The target is a UPF0033 domain-containing protein from Moraxella, possibly just one domain of it: MTDLSAVFDFMNDIVPADVADDANVSDALYFALSEHLIHADDVMYVSHFFDARRLSCPMPLLKAKVTLKHVAMGQALYLLATDKNSQTDIVAYCHKNKLAVKTWRYGQTDTIFHFLITKKV

The starting design is a 68-residue minibinder: NNSLSRRRREMREFIERFLRALGEIVRELVREAIENGAYNEEAIRELIRFILDLIEDFLDIFYRRFFQ

Here is the predicted structure of the unmutated complex.
Amino acid sequence: MTDLSAVFDFMNDIVPADVADDANVSDALYFALSEHLIHADDVMYVSHFFDARRLSCPMPLLKAKVTLKHVAMGQALYLLATDKNSQTDIVAYCHKNKLAVKTWRYGQTDTIFHFLITKKV
Amino acid sequence: NNSLSRRRREMREFIERFLRALGEIVRELVREAIENGAYNEEAIRELIRFILDLIEDFLDIFYRRFFQ
């Protein structure tokens, strides 16, 4: 409980309020933390967020690359997308470039793909 | 009636989306470089390499989408 609350407080500093207040996003984040698909430490190193839910393939990947340019070693990007082809492309890109990636979906908003992309030290 | 024509239209639209986005990305990256004073030879070379890498990633996606 306390760890999850602290994680969400941190995320509110990084994620815009309208996205953080969207239950479709926050419920999926709660799910991922409670099911141990991601860990609090993974979230606490997030330094950048990008919302690619309105973008079609290949744009979510390209915007992720541009945003990752600004992410420091040891920090992470939190990304949202809805395009199924982009989910595959982003995961493949991360594996090819030795970026740690965790991805999840949840419930009635399972069309939203969530990604934590970490630049390992 | 022609599925080949539909496929070619989809390919053109895919490329057009990329080219528009690439133009916006390049302008943003150049603006950042100017604002940060990063226009020495090494910085310019790194910018060009990044742009070429974006194009290569697009080509990989494009081929997987239409020629797999």
């Amino acid at each position: 409980m306390t760890d999850l609350s602290a994680v969400f407080d941190f995320m509110n500093d990084i994620v815009p309020a309208d996205v953080a207040d969207d239950a479709n996003v926050s419920d999926a984040l709660y799910f991922a933390l409670s099911e141990h698909l991601i860990h609090a430490d993974d979230v606490m190193y997030v330094s950048h967020f990008f919302d690619a839910r309105r973008l079609s393939c290949p744009m979510p990947l390209l915007k992720a690359k541009v945003t990752l340019k600004h992410v420091a070693m040891g920090q992470a990007l939190y990304l949202l997308a809805t395009d199924k082809n982009s989910q595959t492309d982003i995961v493949a890109y991360c594996h090819k470039n030795k970026l740690a990636v965790k991805t999840w979906r949840y419930g009635q908003t399972d069309t939203i793909f969530h990604f934590l992309i970490t630049k390992k030290v | 009636n022609n599925s080949l024509s539909r496929r070619r239209r989809e390919m053109r639209e895919f490329i057009e989306r990329f080219l528009r986005a690439l133009g916006e990305i390049v302008r943003e990256l150049v603006r950042e470089a100017i604002e940060n004073g990063a226009y020495n030879e090494e910085a310019i070379r790194e910018l060009i390499r990044f742009i070429l890498d974006l194009i290569e990633d697009f080509l990989d996606i494009f081929y997987r989408r239409f020629f797999q």

The site on the target runs from a loop at Ser56, Cys57 and Pro58 into a helical stretch where hydrophobic Met59, Leu61, Leu62 and Val66 sit among Lys63, Lys65, Lys69 and His70. Asn85, Asp89, Tyr93 and Lys96 add a neighboring helical surface. The binder meets the site with two helices.

Each round mutates the best design so far, called the baseline. All structures and binding effects here are computed rather than measured, and may be mistaken.

Round 1 tries Glu32→Arg + Phe50→Tyr, and predicted binding deteriorates sharply. In the baseline, Glu32 on the binder's first helix hydrogen-bonds to target His70, while Phe50 on the second rests against target Val66 and Lys69. The variant cannot be placed reliably on the target. A positive charge near a lysine-rich surface could be to blame, as could a hydroxyl in a nonpolar contact, but the two effects can't be separated.

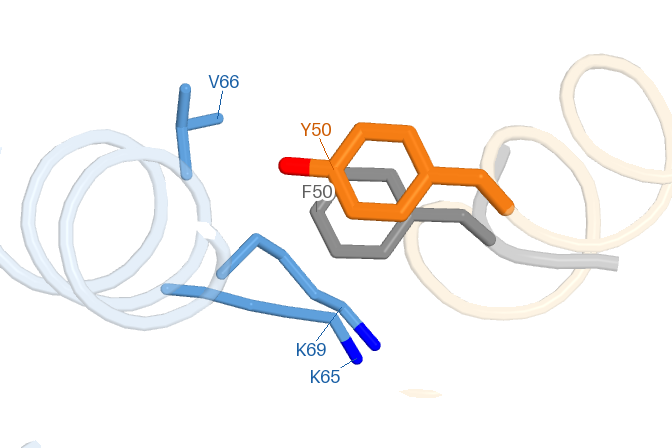
Phe50→Tyr beside target Lys65, Val66 and Lys69, with the old side chain in gray, the new one in orange and target residues in blue. The close-ups each come from a single predicted structure, whose polar contacts are dashed; the text follows the consensus of the predictions, so the two can differ.

As a result of Arg64→Lys in round 2, predicted affinity is neither gained nor lost. Both side chains reach from the second helix to form a salt bridge with target Asp89, so one positive charge seems to stand in for the other. The baseline keeps arginine.

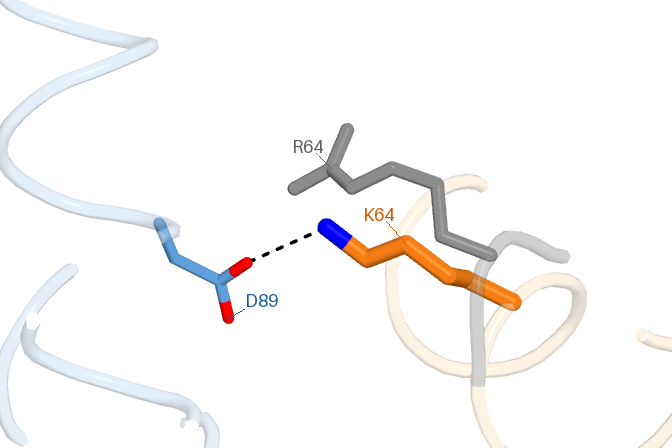
Arg64→Lys next to target Asp89.

Carrying Arg17→Leu + Leu54→Gln, the modelled complex in round 3 appears far less stable than the baseline, and no convincing binding arrangement emerges. Leucine cannot supply the side-chain hydrogen bond that first-helix Arg17 makes to the backbone of target Cys57. Glutamine puts a polar amide where second-helix Leu54 lies against target Lys65. Either could be costly, and both are dropped.

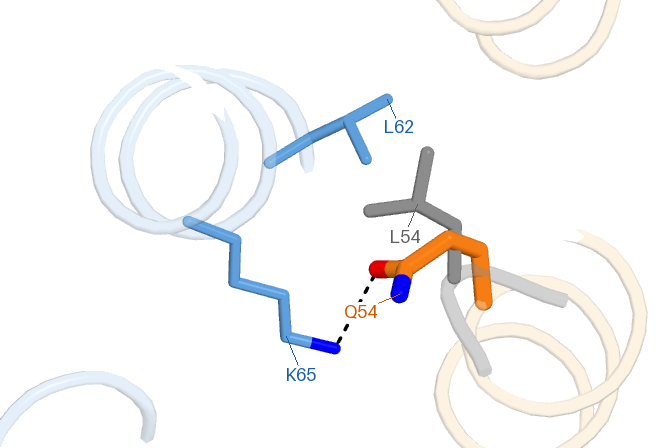
Leu54→Gln with target Leu62 and Lys65.

Binding after Asp57→Leu, in round 4, is predicted to be stronger. The aspartate, on the second helix, touches target Lys65 and forms a salt bridge with it. Leucine instead settles against target Leu61, Leu62 and Tyr93, and binder Leu54 picks up a contact with target Val66. Covering this hydrophobic patch is apparently worth more than a charge pair that must compete with water. This becomes the baseline.

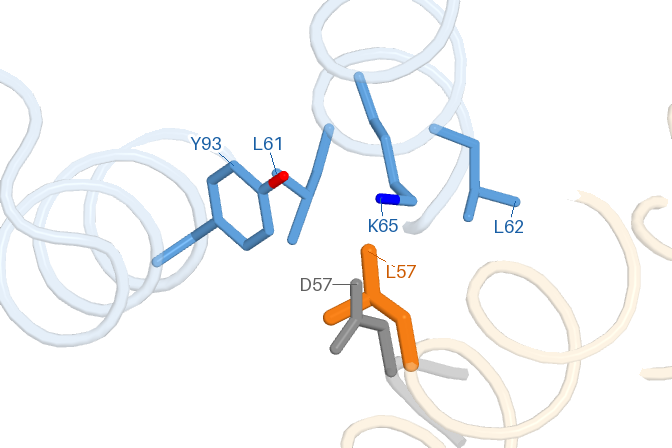
Asp57→Leu among target Leu61, Leu62, Lys65 and Tyr93.

Round 5 brings Ile25→Arg + Phe50→Trp. Expected affinity for the target: much worse. Binder Ile25 and Phe50 approach target Val66 from different helices, with Phe50 also lying along target Lys65 and Lys69. The variant has no trustworthy bound structure. A charge beside the valine or an oversized ring might spoil the fit, and neither mutation is kept.

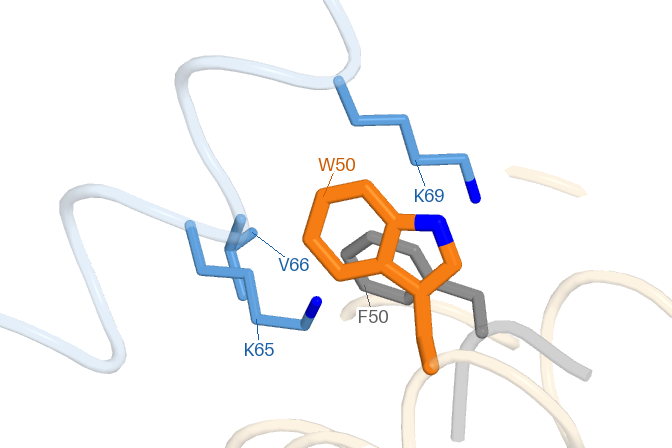
Phe50→Trp beside target Lys65, Val66 and Lys69.

For round 6's Phe14→Met + Glu35→Asp variant, binding is predicted to improve. Both positions are on the first helix. Methionine touches target Cys57 and Pro58 just as phenylalanine does, and binder Arg17 gains a contact with target Ser56. Position 35 makes no lasting contact with the target in either form. A flexible methionine may suit the loop better, but the credit belongs to the pair, and both enter the baseline.

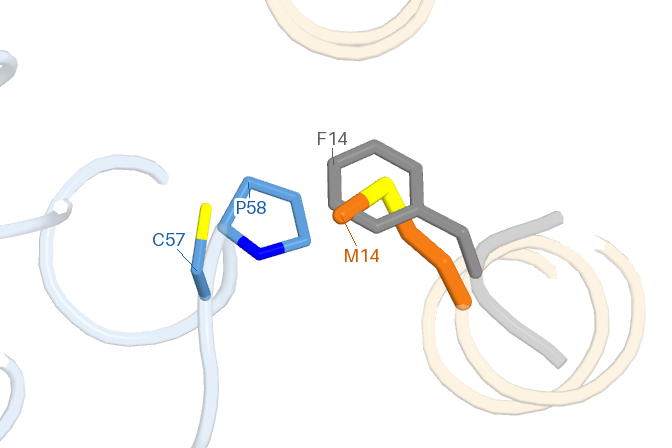
Phe14→Met at target Cys57 and Pro58.

With Leu57→Asp in round 7, predicted affinity is reduced. Restoring aspartate recovers the salt bridge to target Lys65 but gives up the packing against target Leu61, Leu62 and Tyr93. This supports the reading of round 4 in a slightly different sequence background, and leucine stays.

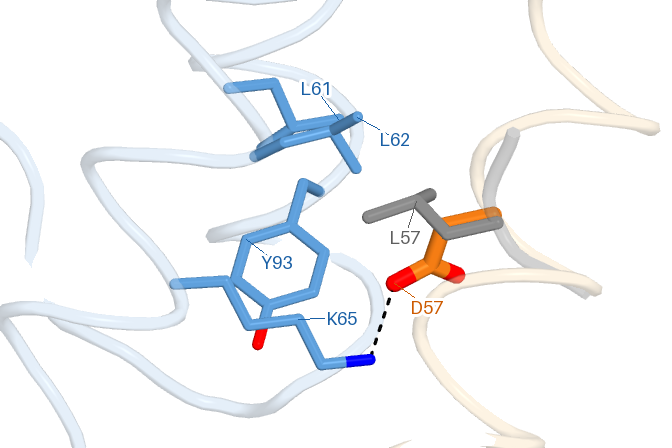
Leu57→Asp among target Leu61, Leu62, Lys65 and Tyr93.

Carrying Leu54→Trp + Ile61→Val, round 8's modelled complex looks less stable than the baseline. Tryptophan keeps leucine's contacts with target Lys65 and Val66, and adds both packing and a backbone hydrogen bond at target Leu62. Farther along the second helix, valine still touches target Pro58 but trades target Leu61 for Asp89. Binder Phe58 gains target Leu62, while binder Arg65 loses target Asn85. New contacts evidently don't guarantee a better fit, and the pair is set aside.

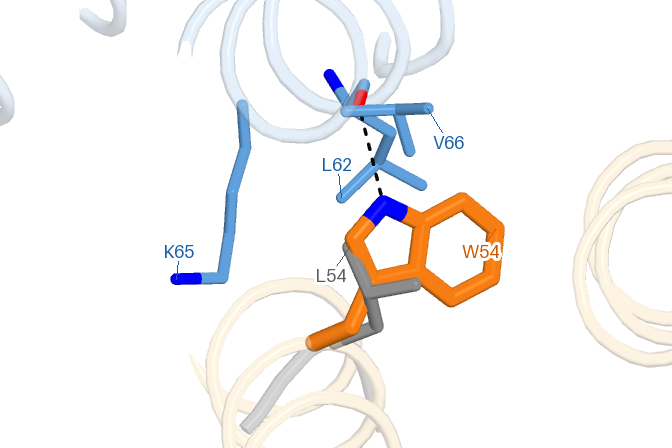
Leu54→Trp with target Leu62, Lys65 and Val66.

In round 9, computed binding after Leu54→Arg is far weaker, with no dependable placement on the target. The baseline's leucine sits against target Val66 and Lys65. Arginine would bring a positive charge up to a nonpolar side chain and another positive charge, a plausible reason for the drop.

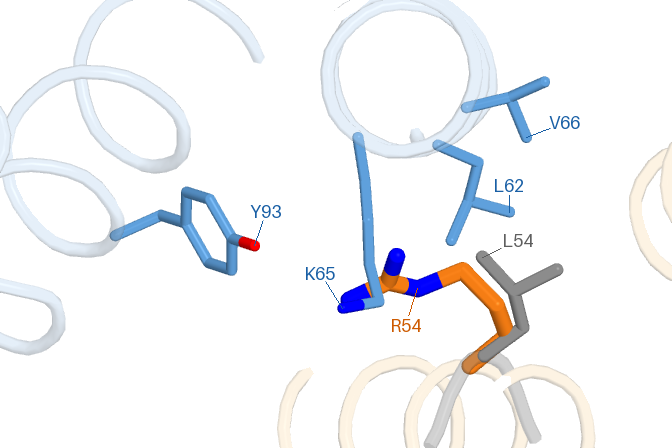
Leu54→Arg laid onto the earlier design's pose, with target Leu62, Lys65, Val66 and Tyr93.

Round 10 is Arg64→Glu. Predicted affinity: maintained. The salt bridge with target Asp89 gives way to two negative charges close together, which would normally be unfavorable, so the contacts don't explain the result. Perhaps water screens this pair enough that it matters little. The baseline is unchanged.

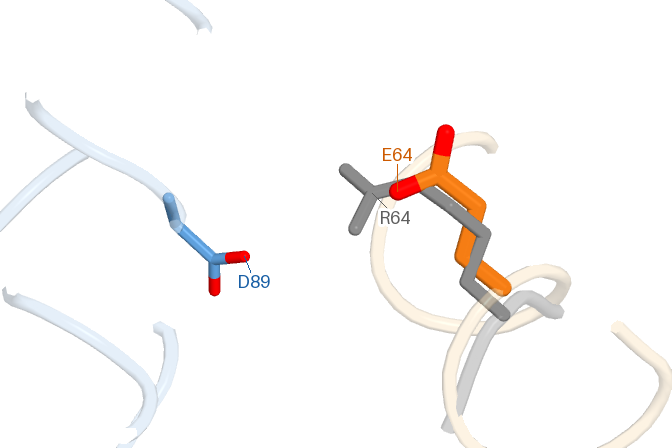
Arg64→Glu next to target Asp89.

For the Leu54→Val variant of round 11, binding is expected to stay about the same. The shorter valine still touches target Lys65 but no longer Val66, and binder Arg65 loses its contact with target Asn85. A somewhat smaller branched hydrophobic residue seems adequate here, though leucine remains in the baseline.

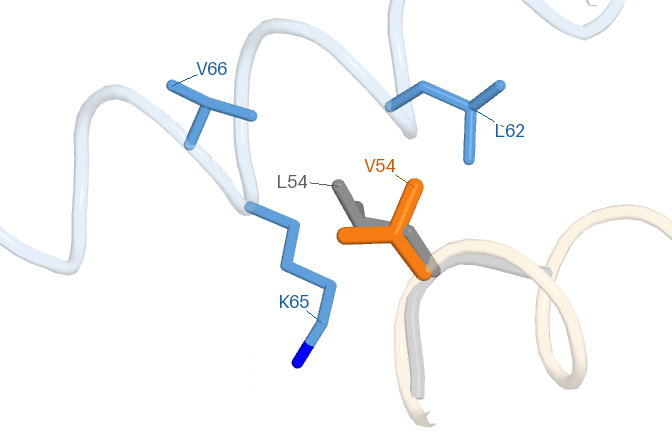
Leu54→Val with target Leu62, Lys65 and Val66.

As a result of Leu29→Ile + Glu32→Asp in round 12, a great deal of predicted affinity is lost. On the first helix, Leu29 leans on target Lys69, whereas isoleucine only grazes it. Aspartate, a carbon shorter than glutamate, loses the hydrogen bond to target His70. Both swaps preserve chemical character, which suggests that shape and reach matter at one or both positions. Neither is kept.

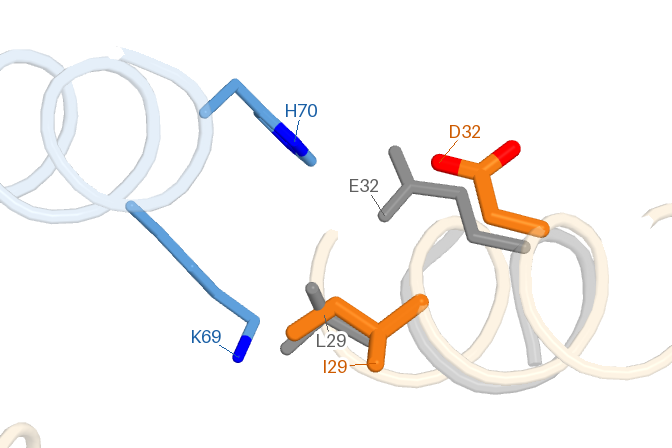
Leu29→Ile + Glu32→Asp facing target Lys69 and His70.

With Leu54→Ala in round 13, the modelled complex appears much less stable than the baseline. Leucine's packing against target Lys65 and Val66 shrinks to a faint brush with Leu62 and Lys65. Binder Met14 also loses target Cys57, and a salt bridge gained between binder Asp53 and target Lys65 doesn't make up the difference. Since valine is tolerated, alanine probably falls below the bulk this position needs.

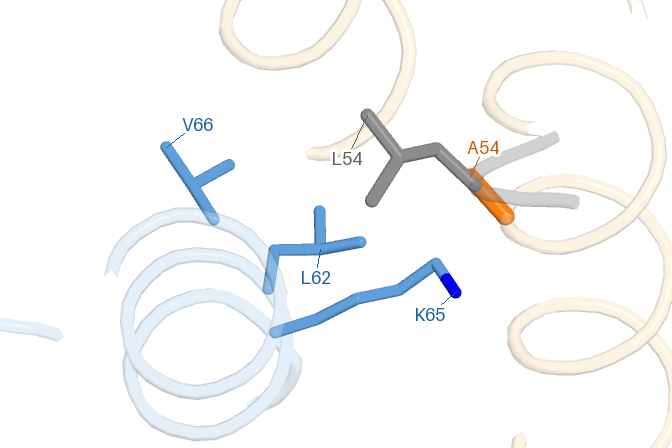
Leu54→Ala with target Leu62, Lys65 and Val66.

Predicted binding after Ile61→Met, in round 14, is about the same. Methionine retains isoleucine's contacts with target Pro58 and Leu61 and extends to Leu62 and Asp89. Meanwhile, binder Met14 loses target Cys57 and binder Arg65 loses target Asn85. The gains and losses may cancel, and isoleucine stays.

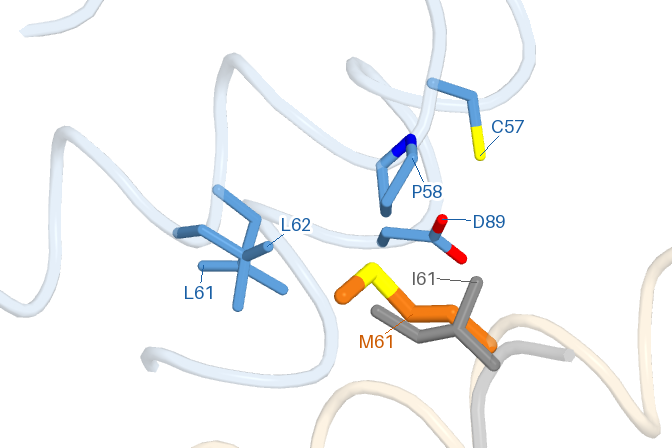
Ile61→Met among target Cys57, Pro58, Leu61, Leu62 and Asp89.

Round 15 introduces Phe18→Met. Computed affinity: worse. Both residues reach from the first helix to target Leu62, so the contacts alone offer no explanation. The rigid ring may fill the space better or help brace the binder's helices. The baseline keeps phenylalanine.

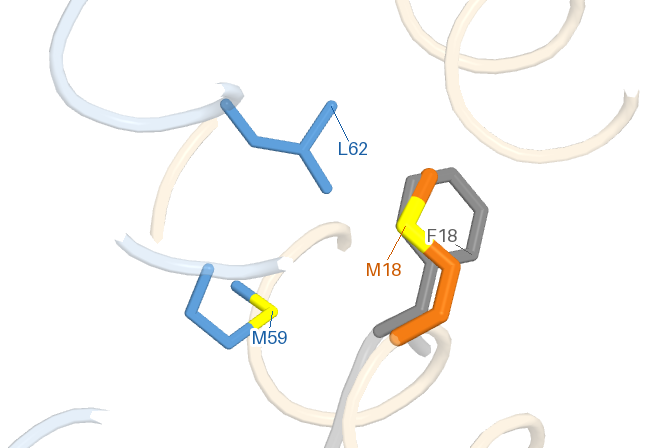
Phe18→Met near target Met59 and Leu62.

For the Arg65→Tyr variant in round 16, predicted binding falls steeply. In the baseline, this arginine near the end of the second helix lies against target Cys57 and Asn85. With tyrosine, the binder's position on the target becomes uncertain. A stiff, uncharged ring may be a poor substitute for a flexible, charged chain here, and arginine stays.

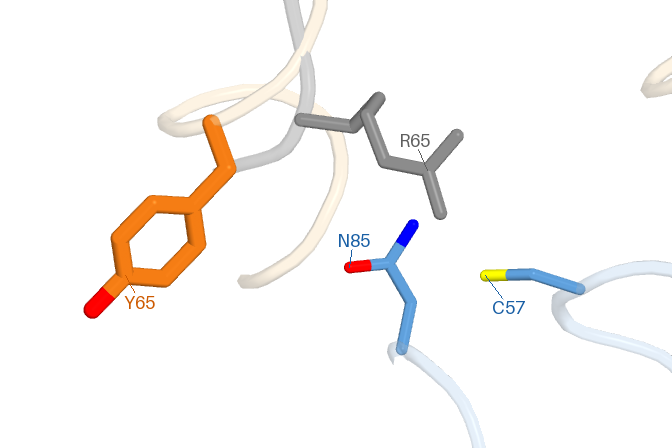
Arg65→Tyr laid onto the earlier design's pose, with target Cys57 and Asn85.

As a result of Ala21→Gly in round 17, predicted affinity is gained. Alanine on the first helix sits against target Met59, which glycine hardly reaches. Elsewhere, though, binder Phe18 now meets target Pro58, binder Ile25 meets target Lys63, and binder Glu28 forms a salt bridge with that lysine. Glycine usually destabilizes a helix, but removing the methyl group may let this one settle closer. The variant becomes the baseline.

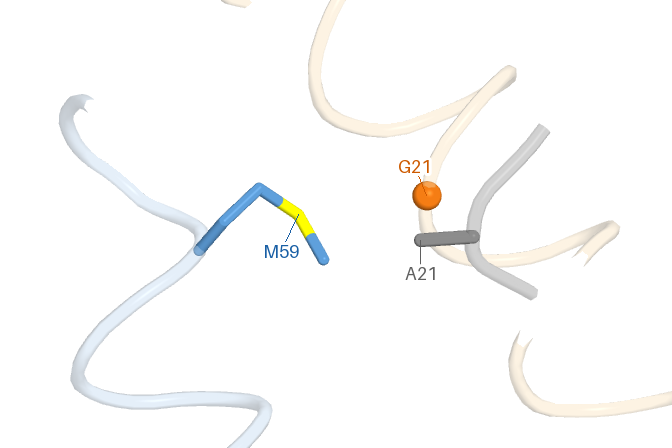
Ala21→Gly beside target Met59.

Carrying Glu46→Asp + Asp53→Glu, the modelled complex in round 18 appears as stable as the baseline. Both lie on the second helix, where position 46 has no persistent target contact either way. Asp53 only skims target Lys65, while the longer glutamate forms a salt bridge with it. That brings no clear net benefit in this pair, and neither mutation is adopted.

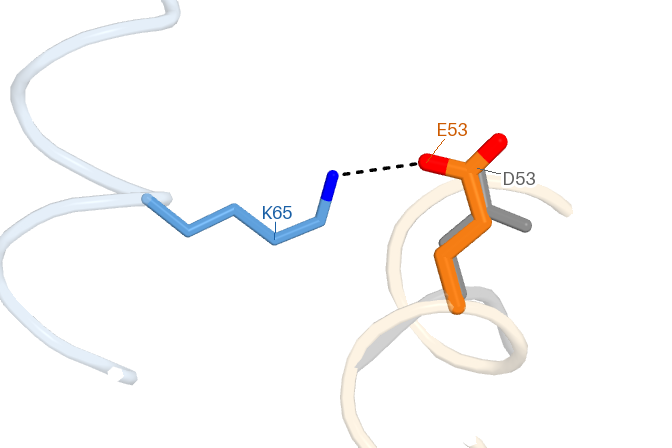
Asp53→Glu next to target Lys65.

The best design overall carries Phe14→Met + Ala21→Gly + Glu35→Asp + Asp57→Leu. It is predicted to bind far better than the starting design, and its interface is modelled with confidence.

Its sequence is: NNSLSRRRREMREMIERFLRGLGEIVRELVREAIDNGAYNEEAIRELIRFILDLIELFLDIFYRRFFQ

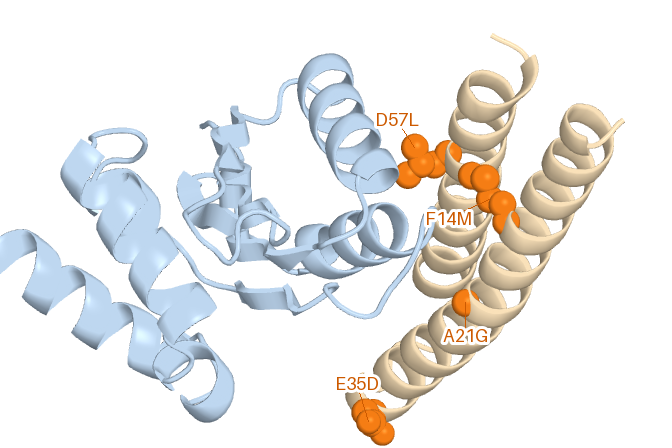
The whole final complex, with the target in pale blue, the binder in pale orange and the side chains that differ from the start as orange spheres.

For this target, the predictions favor well-fitted hydrophobic packing around its Leu61, Leu62, Val66 and Tyr93. On the binder's second helix, that means leucine over aspartate at 57, even at the cost of a salt bridge, and leucine or valine at 54, where alanine and arginine fare very poorly. Position 61 accepts isoleucine or methionine, while 65 strongly prefers arginine to tyrosine. On the first helix, the predictions favor phenylalanine over methionine at 18 and glycine over alanine at 21. Met14 against the target's loop is also favored, though tested only alongside Asp35.

Binder Arg17, Ile25, Leu29, Glu32 and Phe50 look worth preserving, with the caveat that each was changed only as part of a pair. They supply nonpolar packing around target Val66 and Lys69, and long polar side chains that hydrogen-bond at either end of the site. Salt bridges are a less dependable guide, since position 64 tolerates either charge and the bridge from position 53 brings no evident gain. Above all, the predictions argue against putting charge into the hydrophobic center of the interface or leaving it underfilled at position 54.